# A nanobody against a bacterial peptidyl-prolyl cis-trans isomerase

Target isomerase: MTYTTTASGLQYEDTNSGEGAEARAGQSVRVHYTGWLHQDGQQGAKFDSSRDRGDPFEFPLGAGMVIKGWDEGVQGMKVGGRRTLIIPAALGYGARGAGGVIPPNATLQFDVELLGVGG

Starting nanobody: QVQLQESGGGLVQPGGSLRLSCAASGFTFEDYNLYWVRQAPEKGLEWVSVIREDDGKKYYADSVKGRFTVSRDNAKNTLYLQMNSLKPEDAAQYYCAKIERGLFGLEYDVRGQGTQVTVSS

Here is the predicted structure of the unmutated complex.
């Protein structure tokens, strides 16, 4: 597995490229995701998954409604694709974390499957 | 202290309209992206609309595009949601919120007590 590192420090790898429409900023997108802590270069504890709820998550891409790593990392995915994101704390929840679920300064790992783009 | 208070919910017939209001205090209103979410029974929170602080751009969930309009009045520290052509599937508790933490922050973002929208069937 070879991650691409962007200028922001986001790392990603497409585990499946997908063949459908490309996700772009300004579009509503629908995803399934699973999130884990990323500790010592390894996948750590799972903290959330849309698959556990059975409902895809819809959000406006690039709108600041999700963490910065998602607003950057989901762009360019194609429908049917899957992407692994490794998100440094600066693009996630920073030094504050998130309500005892995400500790301070946590690096995050996500699997994201793009199910659809709005329109 | 940060406070958000939703109002304007009620019972409406399918095809009807409601206008929700969200009165905000305790923070610099114009500095934050603000959004509406809703929760139907037995479901998680569903994003409905967001309006950005920096450029005022508005975004809507696919299920409400063309029927709902979000707006903000910075002079009154109030966020609005105009809901037209209401459907039974729009019935939910509606909350306004300010964005601090993003996706998983919806549970941790400050939001009000909500206002109930019921669409008769």
């Amino acid at each position: 597995m070879t991650y691409t590192t962007t200028a922001s420090g986001l790392q990603y790898e497409d585990t499946n490229s997908g063949e459908g429409a490309e996700a772009r900023a300004g579009q509503s997108v629908r995803v399934h995701y699973t999130g884990w802590l990323h500790q010592d270069g390894q996948q750590g504890a799972k903290f959330d998954s849309s698959r556990d709820r059975g409902d895809p998550f819809e959000f406006p891409l690039g709108a600041g409604m999700v963490i910065k790593g998602w607003d950057e990392g989901v762009q360019g995915m194609k429908v049917g694709g899957r992407r692994t994101l490794i998100i440094p704390a600066a693009l996630g929840y920073g030094a504050r974390g998130a309500g005892g679920v995400i500790p301070p300064n946590a690096t995050l790992q996500f699997d994201v499957e793009l199910l659809g783009v709005g329109g | 202290q940060v406070q958000l208070q939703e109002s304007g919910g009620g019972l409406v017939q399918p095809g009807g309209s409601l206008r929700l209001s969200c009165a905000a205090s305790g923070f610099t209103f114009e500095d934050y992206n603000l959004y509406w979410v809703r929760q139907a029974p037995e479901k998680g929170l569903e994003w409905v609309s967001v309006i950005r602080e920096d450029d005022g751009k508005k975004y809507y969930a696919d299920s409400v595009k063309g029927r709902f309009t979000v707006s903000r009045d910075n002079a009154k520290n109030t966020l609005y949601l105009q809901m037209n052509s209401l459907k039974p599937e729009d019935a939910a508790q509606y909350y306004c919120a300010k964005i601090e933490r993003g996706l998983f922050g919806l549970e941790y973002d400050v939001r009000g007590q909500g206002t109930q929208v019921t669409v008769s069937s």

The site combined the target's exposed loop from Gly62 to Ile67 with a neighbouring aromatic pocket, bordered by Tyr33, Phe47, Asp48 and Tyr93. The starting binder set Tyr35 of CDR1, framework Trp47, and Ile99 and Leu106 of CDR3 against target Met65. Its CDR2 residues Arg52 and Tyr59 met target Ala63, while its Phe104 reached into the pocket.

Nothing was assayed: all structures and effects on binding were predicted by a model. Residues are numbered sequentially along each chain, without an antibody numbering scheme. Each mutant was made from the best design so far, called the template.

## CDR3 and the aromatic pocket

G102L was predicted to make the binder inferior to the template. Binder Gly102 had no steady contact with the target, and the leucine mutant could not be placed reliably, so the contacts did not explain the loss.

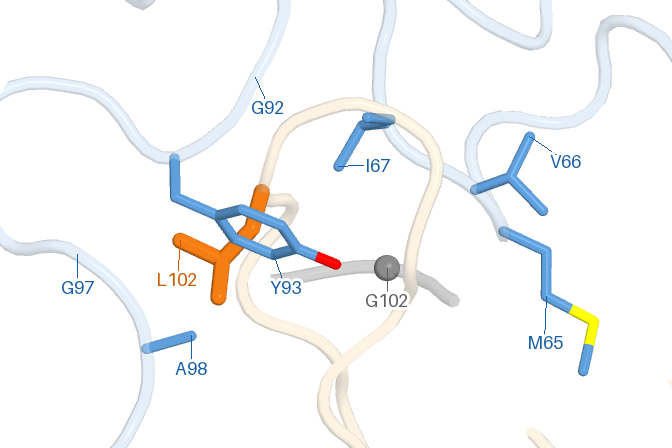
G102L laid onto the template's pose near target Val66, Ile67 and Tyr93, with the old residue gray, the new one orange and target residues blue. Dashes in these pictures mark polar contacts in a single prediction; the text follows the consensus of the predictions, so the two can differ.

Per the model, binding after F104N moved neither up nor down. Binder Phe104 had rested against target Tyr33 and Phe110 and made a backbone hydrogen bond to Tyr93. The asparagine's position was uncertain, but the tie suggested that the ring contributed less than its contacts implied. The mutation was not kept.

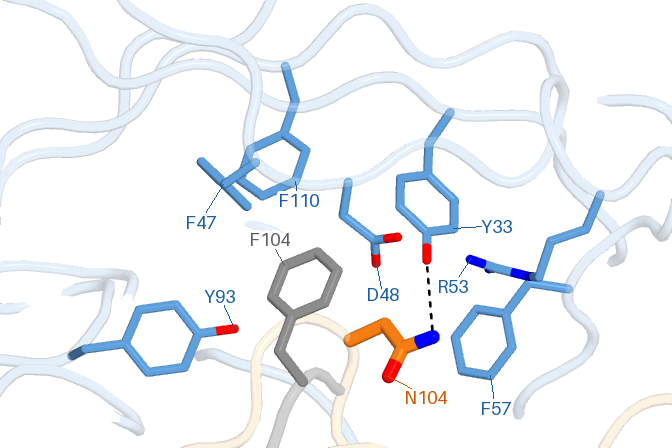
F104N among target Tyr33, Asp48, Tyr93 and Phe110.

I99K+F104N tended to worsen predicted binding. Binder Ile99 had lain against target Met65, and the mutant had no dependable pose. Since F104N alone was neutral, the lysine was the likelier culprit, perhaps because it brought a charge to a hydrophobic contact.

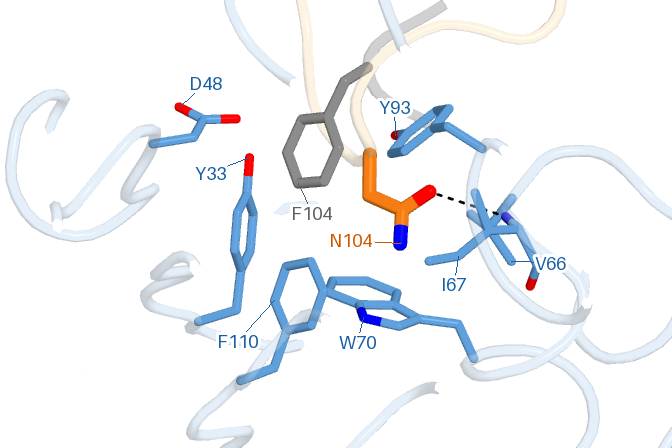
F104N in the double mutant, near target Tyr33, Trp70 and Tyr93.

The G105D mutant was expected to associate less readily than the template. Binder Gly105 had no consistent partner, and the aspartate's placement was unresolved. A carboxylate may be unwelcome near a hydrophobic pocket, but no contact established that.

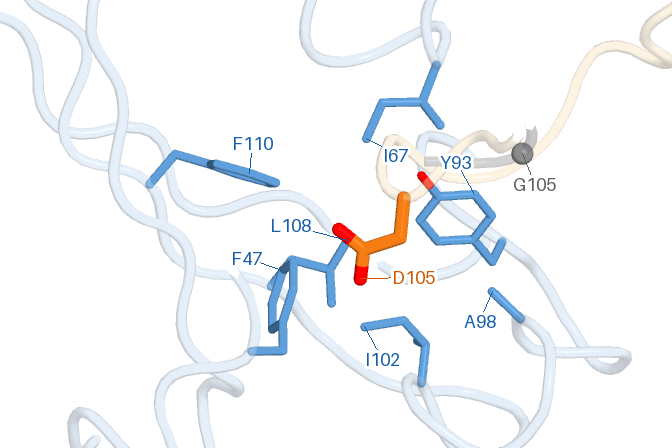
G105D laid onto the template's pose near target Phe47, Tyr93 and Ile102.

## CDR2, CDR3 and the target's exposed loop

In terms of modelled binding, R52F+F104Y fell below the template. Binder Arg52 had leaned on target Ala63 and hydrogen-bonded to its backbone, a bond no phenylalanine side chain can make. Tyrosine added a hydroxyl to the binder ring that had met target Tyr33 and Phe110. The pose was uncertain, and neither mutation was tested alone.

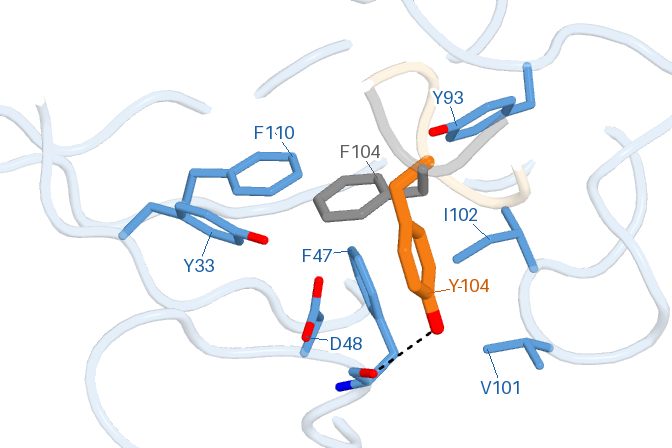
F104Y near target Tyr33, Phe47, Tyr93 and Phe110.

After R52M+R101I, computed binding moved downward. Methionine could not replace the hydrogen bond from binder Arg52 to target Ala63, while binder Arg101 had only grazed target Gly97, Ala98 and Gly99. The missing donor was a plausible cause, though no reliable structure confirmed it.

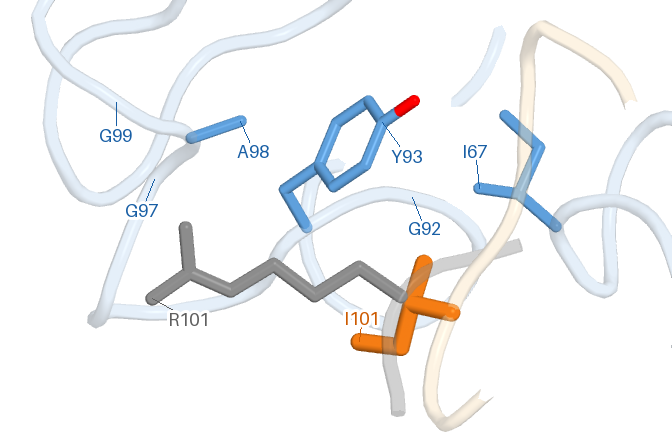
R101I beside target Tyr93, Gly97, Ala98 and Gly99.

Consider Y59T+I99L, which tended to weaken predicted binding. Binder Tyr59 had spanned target Gly26, Pro60 and Ala63, a surface threonine is probably too short to cover. Leucine kept binder position 99 hydrophobic but changed the shape offered to target Met65. Either could have mattered, and the new contacts remained undefined.

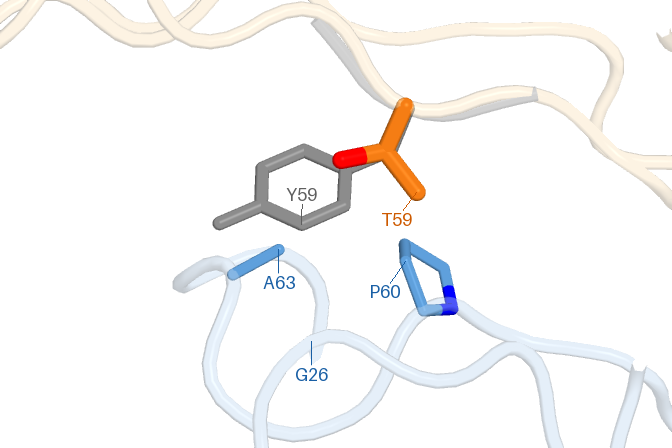
Y59T laid onto the template's pose beside target Gly26, Pro60 and Ala63.

The Y35H+L103T mutant was predicted to engage the target less readily than the template. Binder Tyr35 had touched target Met65, and binder Leu103 had brushed target Tyr93. Both replacements were smaller and more polar, so lost hydrophobic surface was a reasonable guess in the absence of a settled pose.

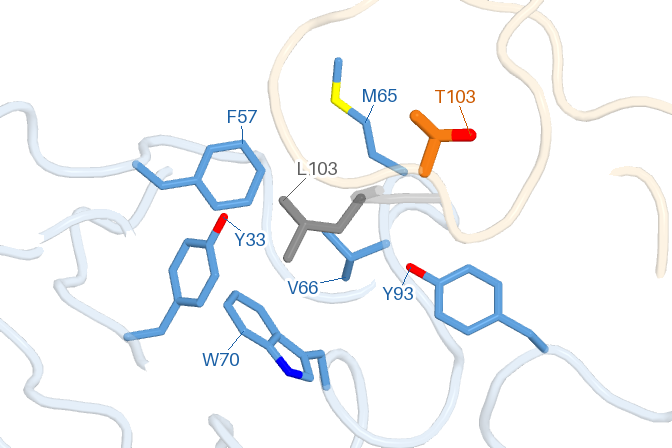
L103T near target Phe57, Val66, Trp70 and Tyr93.

Y59N made the binder inferior to the template in predicted affinity. Although the mutant could not be positioned with confidence, it isolated binder Tyr59. Aromatic rings stack well on proline and glycine, and asparagine presumably could not match that fit over target Pro60 and Gly26.

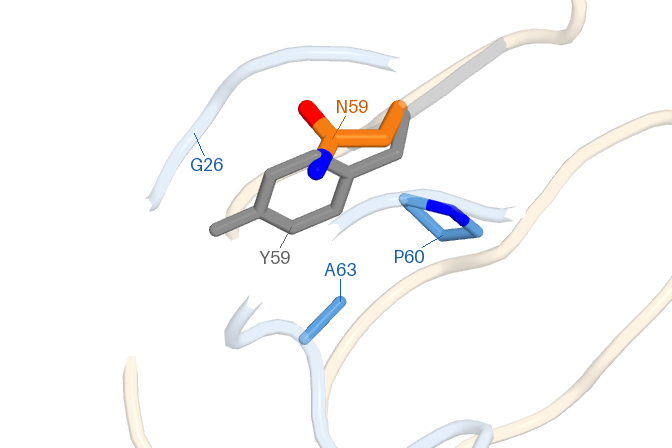
Y59N laid onto the template's pose beside target Gly26, Pro60 and Ala63.

Per the model, binding after R52Q+Y108I moved downward. Glutamine can donate a hydrogen bond but lacks the reach and charge of binder Arg52, and binder Tyr108 had no steady contact to lose. No clear pose emerged. Every replacement of Arg52 had fared worse, though always alongside a second mutation.

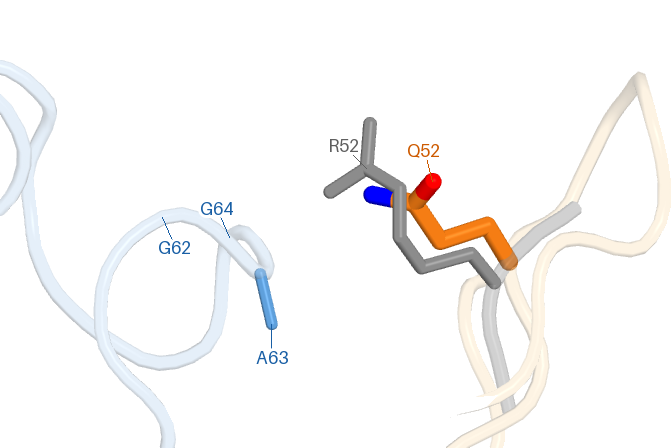
R52Q beside target Gly62, Ala63 and Gly64.

## The flanks of CDR3

R101E+L106M tended to worsen computed binding. It reversed a binder charge near target Gly97 to Gly99 and offered target Met65 a more flexible partner than leucine. With the mutant's arrangement uncertain, the contacts could not apportion the loss.

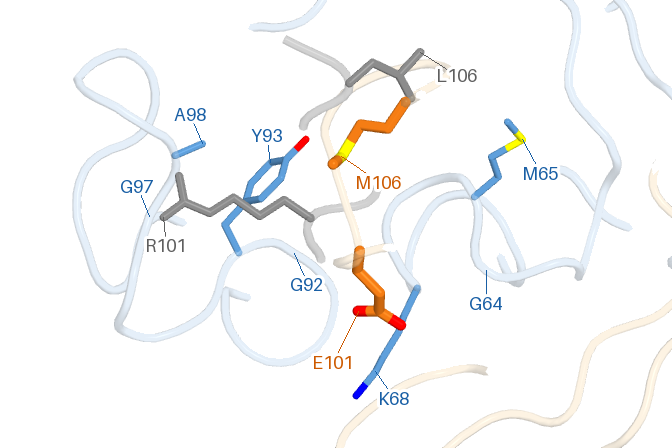
R101E+L106M with target Met65, Lys68, Tyr93 and Ala98.

The G102A mutant was expected to bind less readily than the template. There was no steady glycine contact to lose and no trustworthy placement for alanine. Since both a methyl group and a leucine were unfavorable, this template may have needed glycine's backbone freedom at binder position 102.

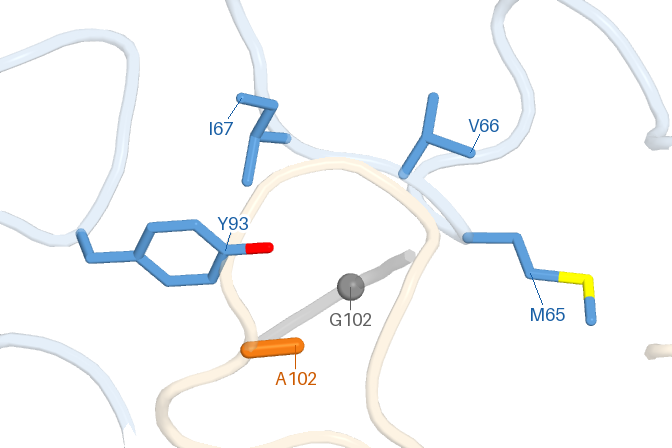
G102A laid onto the template's pose near target Met65, Val66, Ile67 and Tyr93.

In predicted binding, R101I+L106Y was far superior to the template and replaced it. Where binder Arg101 had skimmed the surface, Ile101 nestled against target Met65, Val66 and Ile67, a hydrophobic stretch suited to a branched aliphatic chain. Binder Tyr106 kept the leucine's contact with target Met65, now with a ring, a good partner for methionine sulfur.

The pose also shifted. Binder Tyr35 gained a hydrogen bond to the backbone of target Ala63, and binder Val50 came against that alanine. Binder Arg52 and Tyr59 both left it, the arginine bonding instead to the backbone of target Gly62. Neither mutation could take sole credit, as L106Y was never tried alone and R101I had fared worse when paired with R52M.

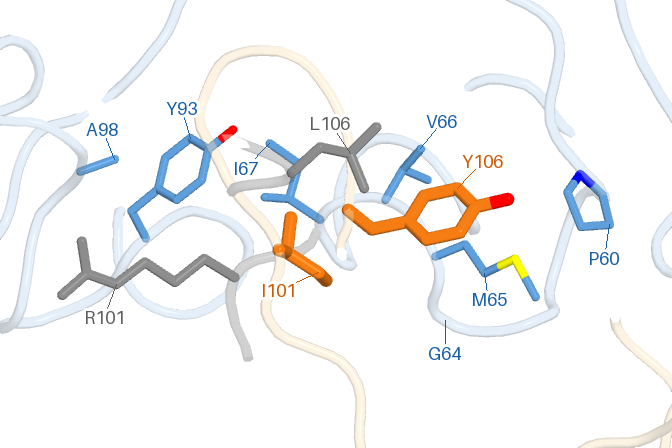
R101I+L106Y with target Met65, Val66, Ile67 and Tyr93.

## CDR1 and the pocket rim

With Y32D+F104G, modelled binding moved upward, and both mutations were carried forward. Binder position 32 made no steady contact before or after. In the shifted pose, binder Phe104 had rested on target Asp48, and Gly104 made a backbone hydrogen bond to that residue instead. A polar bond plausibly suited an aspartate better than a phenyl ring did, though Y32D may have contributed indirectly.

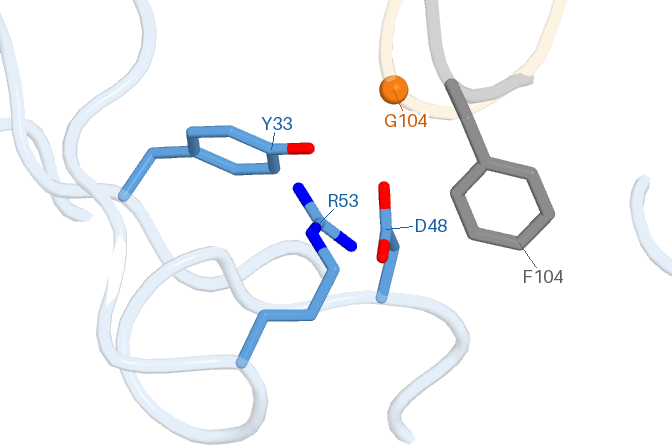
F104G beside target Tyr33, Asp48 and Arg53.

Consider Y35M, which tended to lower predicted affinity. Methionine preserved the contact with target Met65 but lost the hydrogen bonds from binder Tyr35 to the backbone of target Ala63 and Gly64. A new salt bridge from binder Glu53 to target Lys68 apparently did not compensate, suggesting that hydrophobic contact alone was insufficient here.

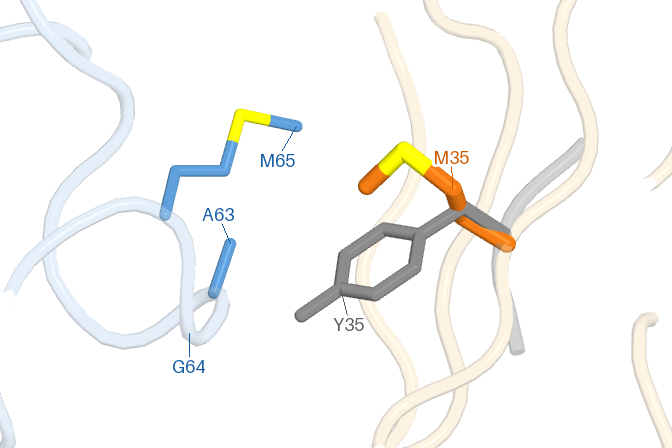
Y35M beside target Ala63, Gly64 and Met65.

## CDR3 between target Met65 and Tyr93

The I99W+G104F mutant was predicted to associate far less readily than the template. Binder Ile99 had adjoined target Met65, and binder Gly104 had bonded to target Asp48; the mutant found no convincing pose. Because phenylalanine at 104 had been tolerated in the previous template, crowding by tryptophan seemed a likely contributor, though it was not isolated.

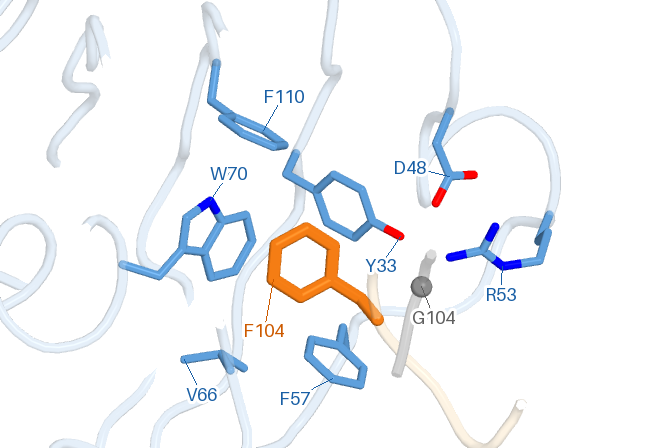
G104F among target Tyr33, Asp48, Phe57 and Trp70.

G102L, made on this template, left the binder on par in expected affinity and was not kept. The backbone hydrogen bond from binder Gly102 to target Tyr93 gave way to a glancing leucine contact. The same mutation had hurt the starting design, so the need for glycine seemed to depend on the surrounding loop and pose.

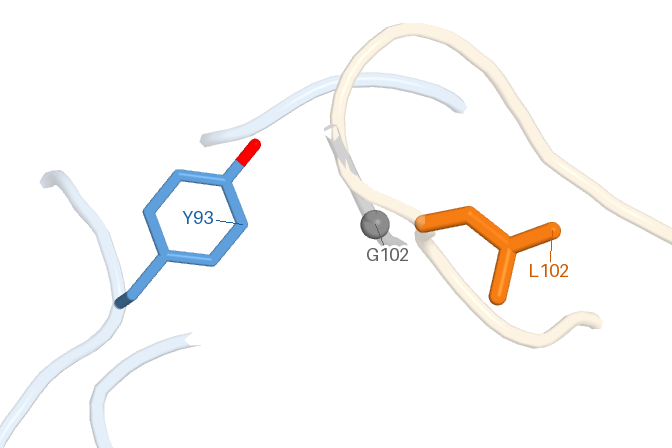
G102L beside target Tyr93.

Per the model, binding after G102A+Y106R moved sharply downward. Binder Gly102 had bonded to target Tyr93 and binder Tyr106 had lain against target Met65, but their replacements could not be located reliably. As this template tolerated leucine at 102, suspicion fell mainly on a charged arginine facing methionine, although G102A had itself been unfavorable earlier.

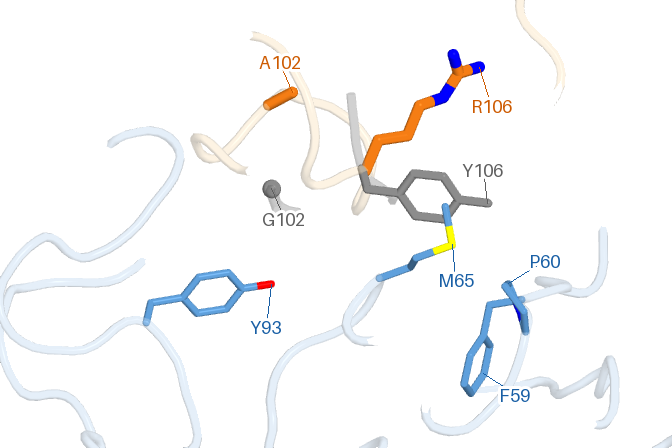
G102A+Y106R laid onto the template's pose near target Pro60, Met65 and Tyr93.

Y108F tended to improve predicted binding and was kept. Binder Tyr108, initially without a steady partner, by now lay against target Met65, and phenylalanine preserved that contact. Shedding the hydroxyl may have made the ring easier to bury, but the contacts themselves showed no difference.

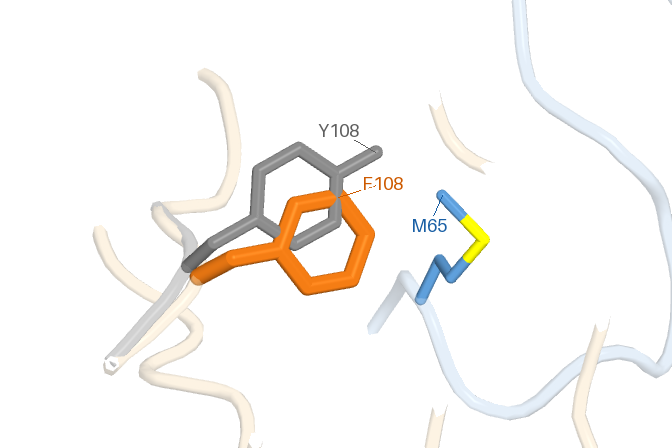
Y108F beside target Met65.

## The whole interface

The best design carried Y32D+R101I+F104G+L106Y+Y108F. It was predicted to bind far better than the starting nanobody, with a confidently modelled interface.

Final nanobody: QVQLQESGGGLVQPGGSLRLSCAASGFTFEDDNLYWVRQAPEKGLEWVSVIREDDGKKYYADSVKGRFTVSRDNAKNTLYLQMNSLKPEDAAQYYCAKIEIGLGGYEFDVRGQGTQVTVSS

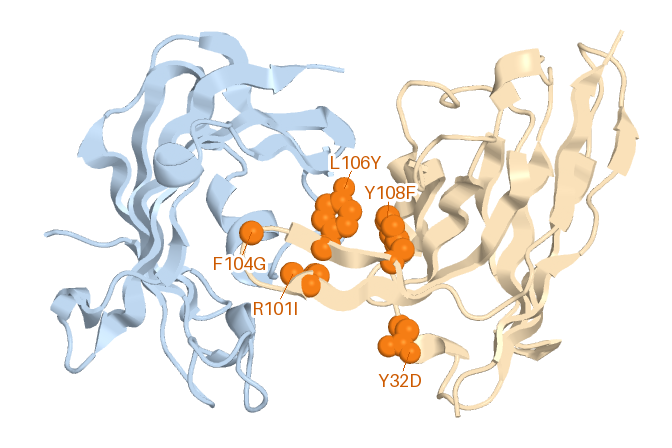
The final complex, with the target pale blue, the binder pale orange and the side chains changed by Y32D+R101I+F104G+L106Y+Y108F as orange spheres.

Above all, the predictions favored a hydrophobic enclosure for target Met65. The binder built it from aromatic Tyr35, Trp47, Tyr106 and Phe108 and aliphatic Ile99 and Ile101, the last also reaching target Val66.

Around that enclosure they favored hydrogen bonds to the target's backbone: binder Tyr35 to Ala63 and Gly64, binder Arg52 to Gly62, and binder Lys65 to Gly26. The arginine also formed a salt bridge with target Asp71. Binder Val50 met target Ala63, and the broad ring of binder Tyr59 covered target Ala25, Gly26, Gly62 and Ala63.

At the pocket, the favored arrangement was a hydrophobic side chain between two glycines. Binder Leu103 contacted target Phe47, Tyr93, Ala98, Val101 and Ile102, while binder Gly102 and Gly104 made backbone hydrogen bonds to target Tyr93 and Asp48, respectively. No aromatic ring was needed at binder position 104.

Single mutants argued against methionine at binder position 35, a short polar residue at 59 and aspartate at 105. Less certainly, because the mutations came in pairs, the predictions disfavored replacing binder Arg52, putting tryptophan at 99, or presenting a positive charge to target Met65 from binder position 99 or 106.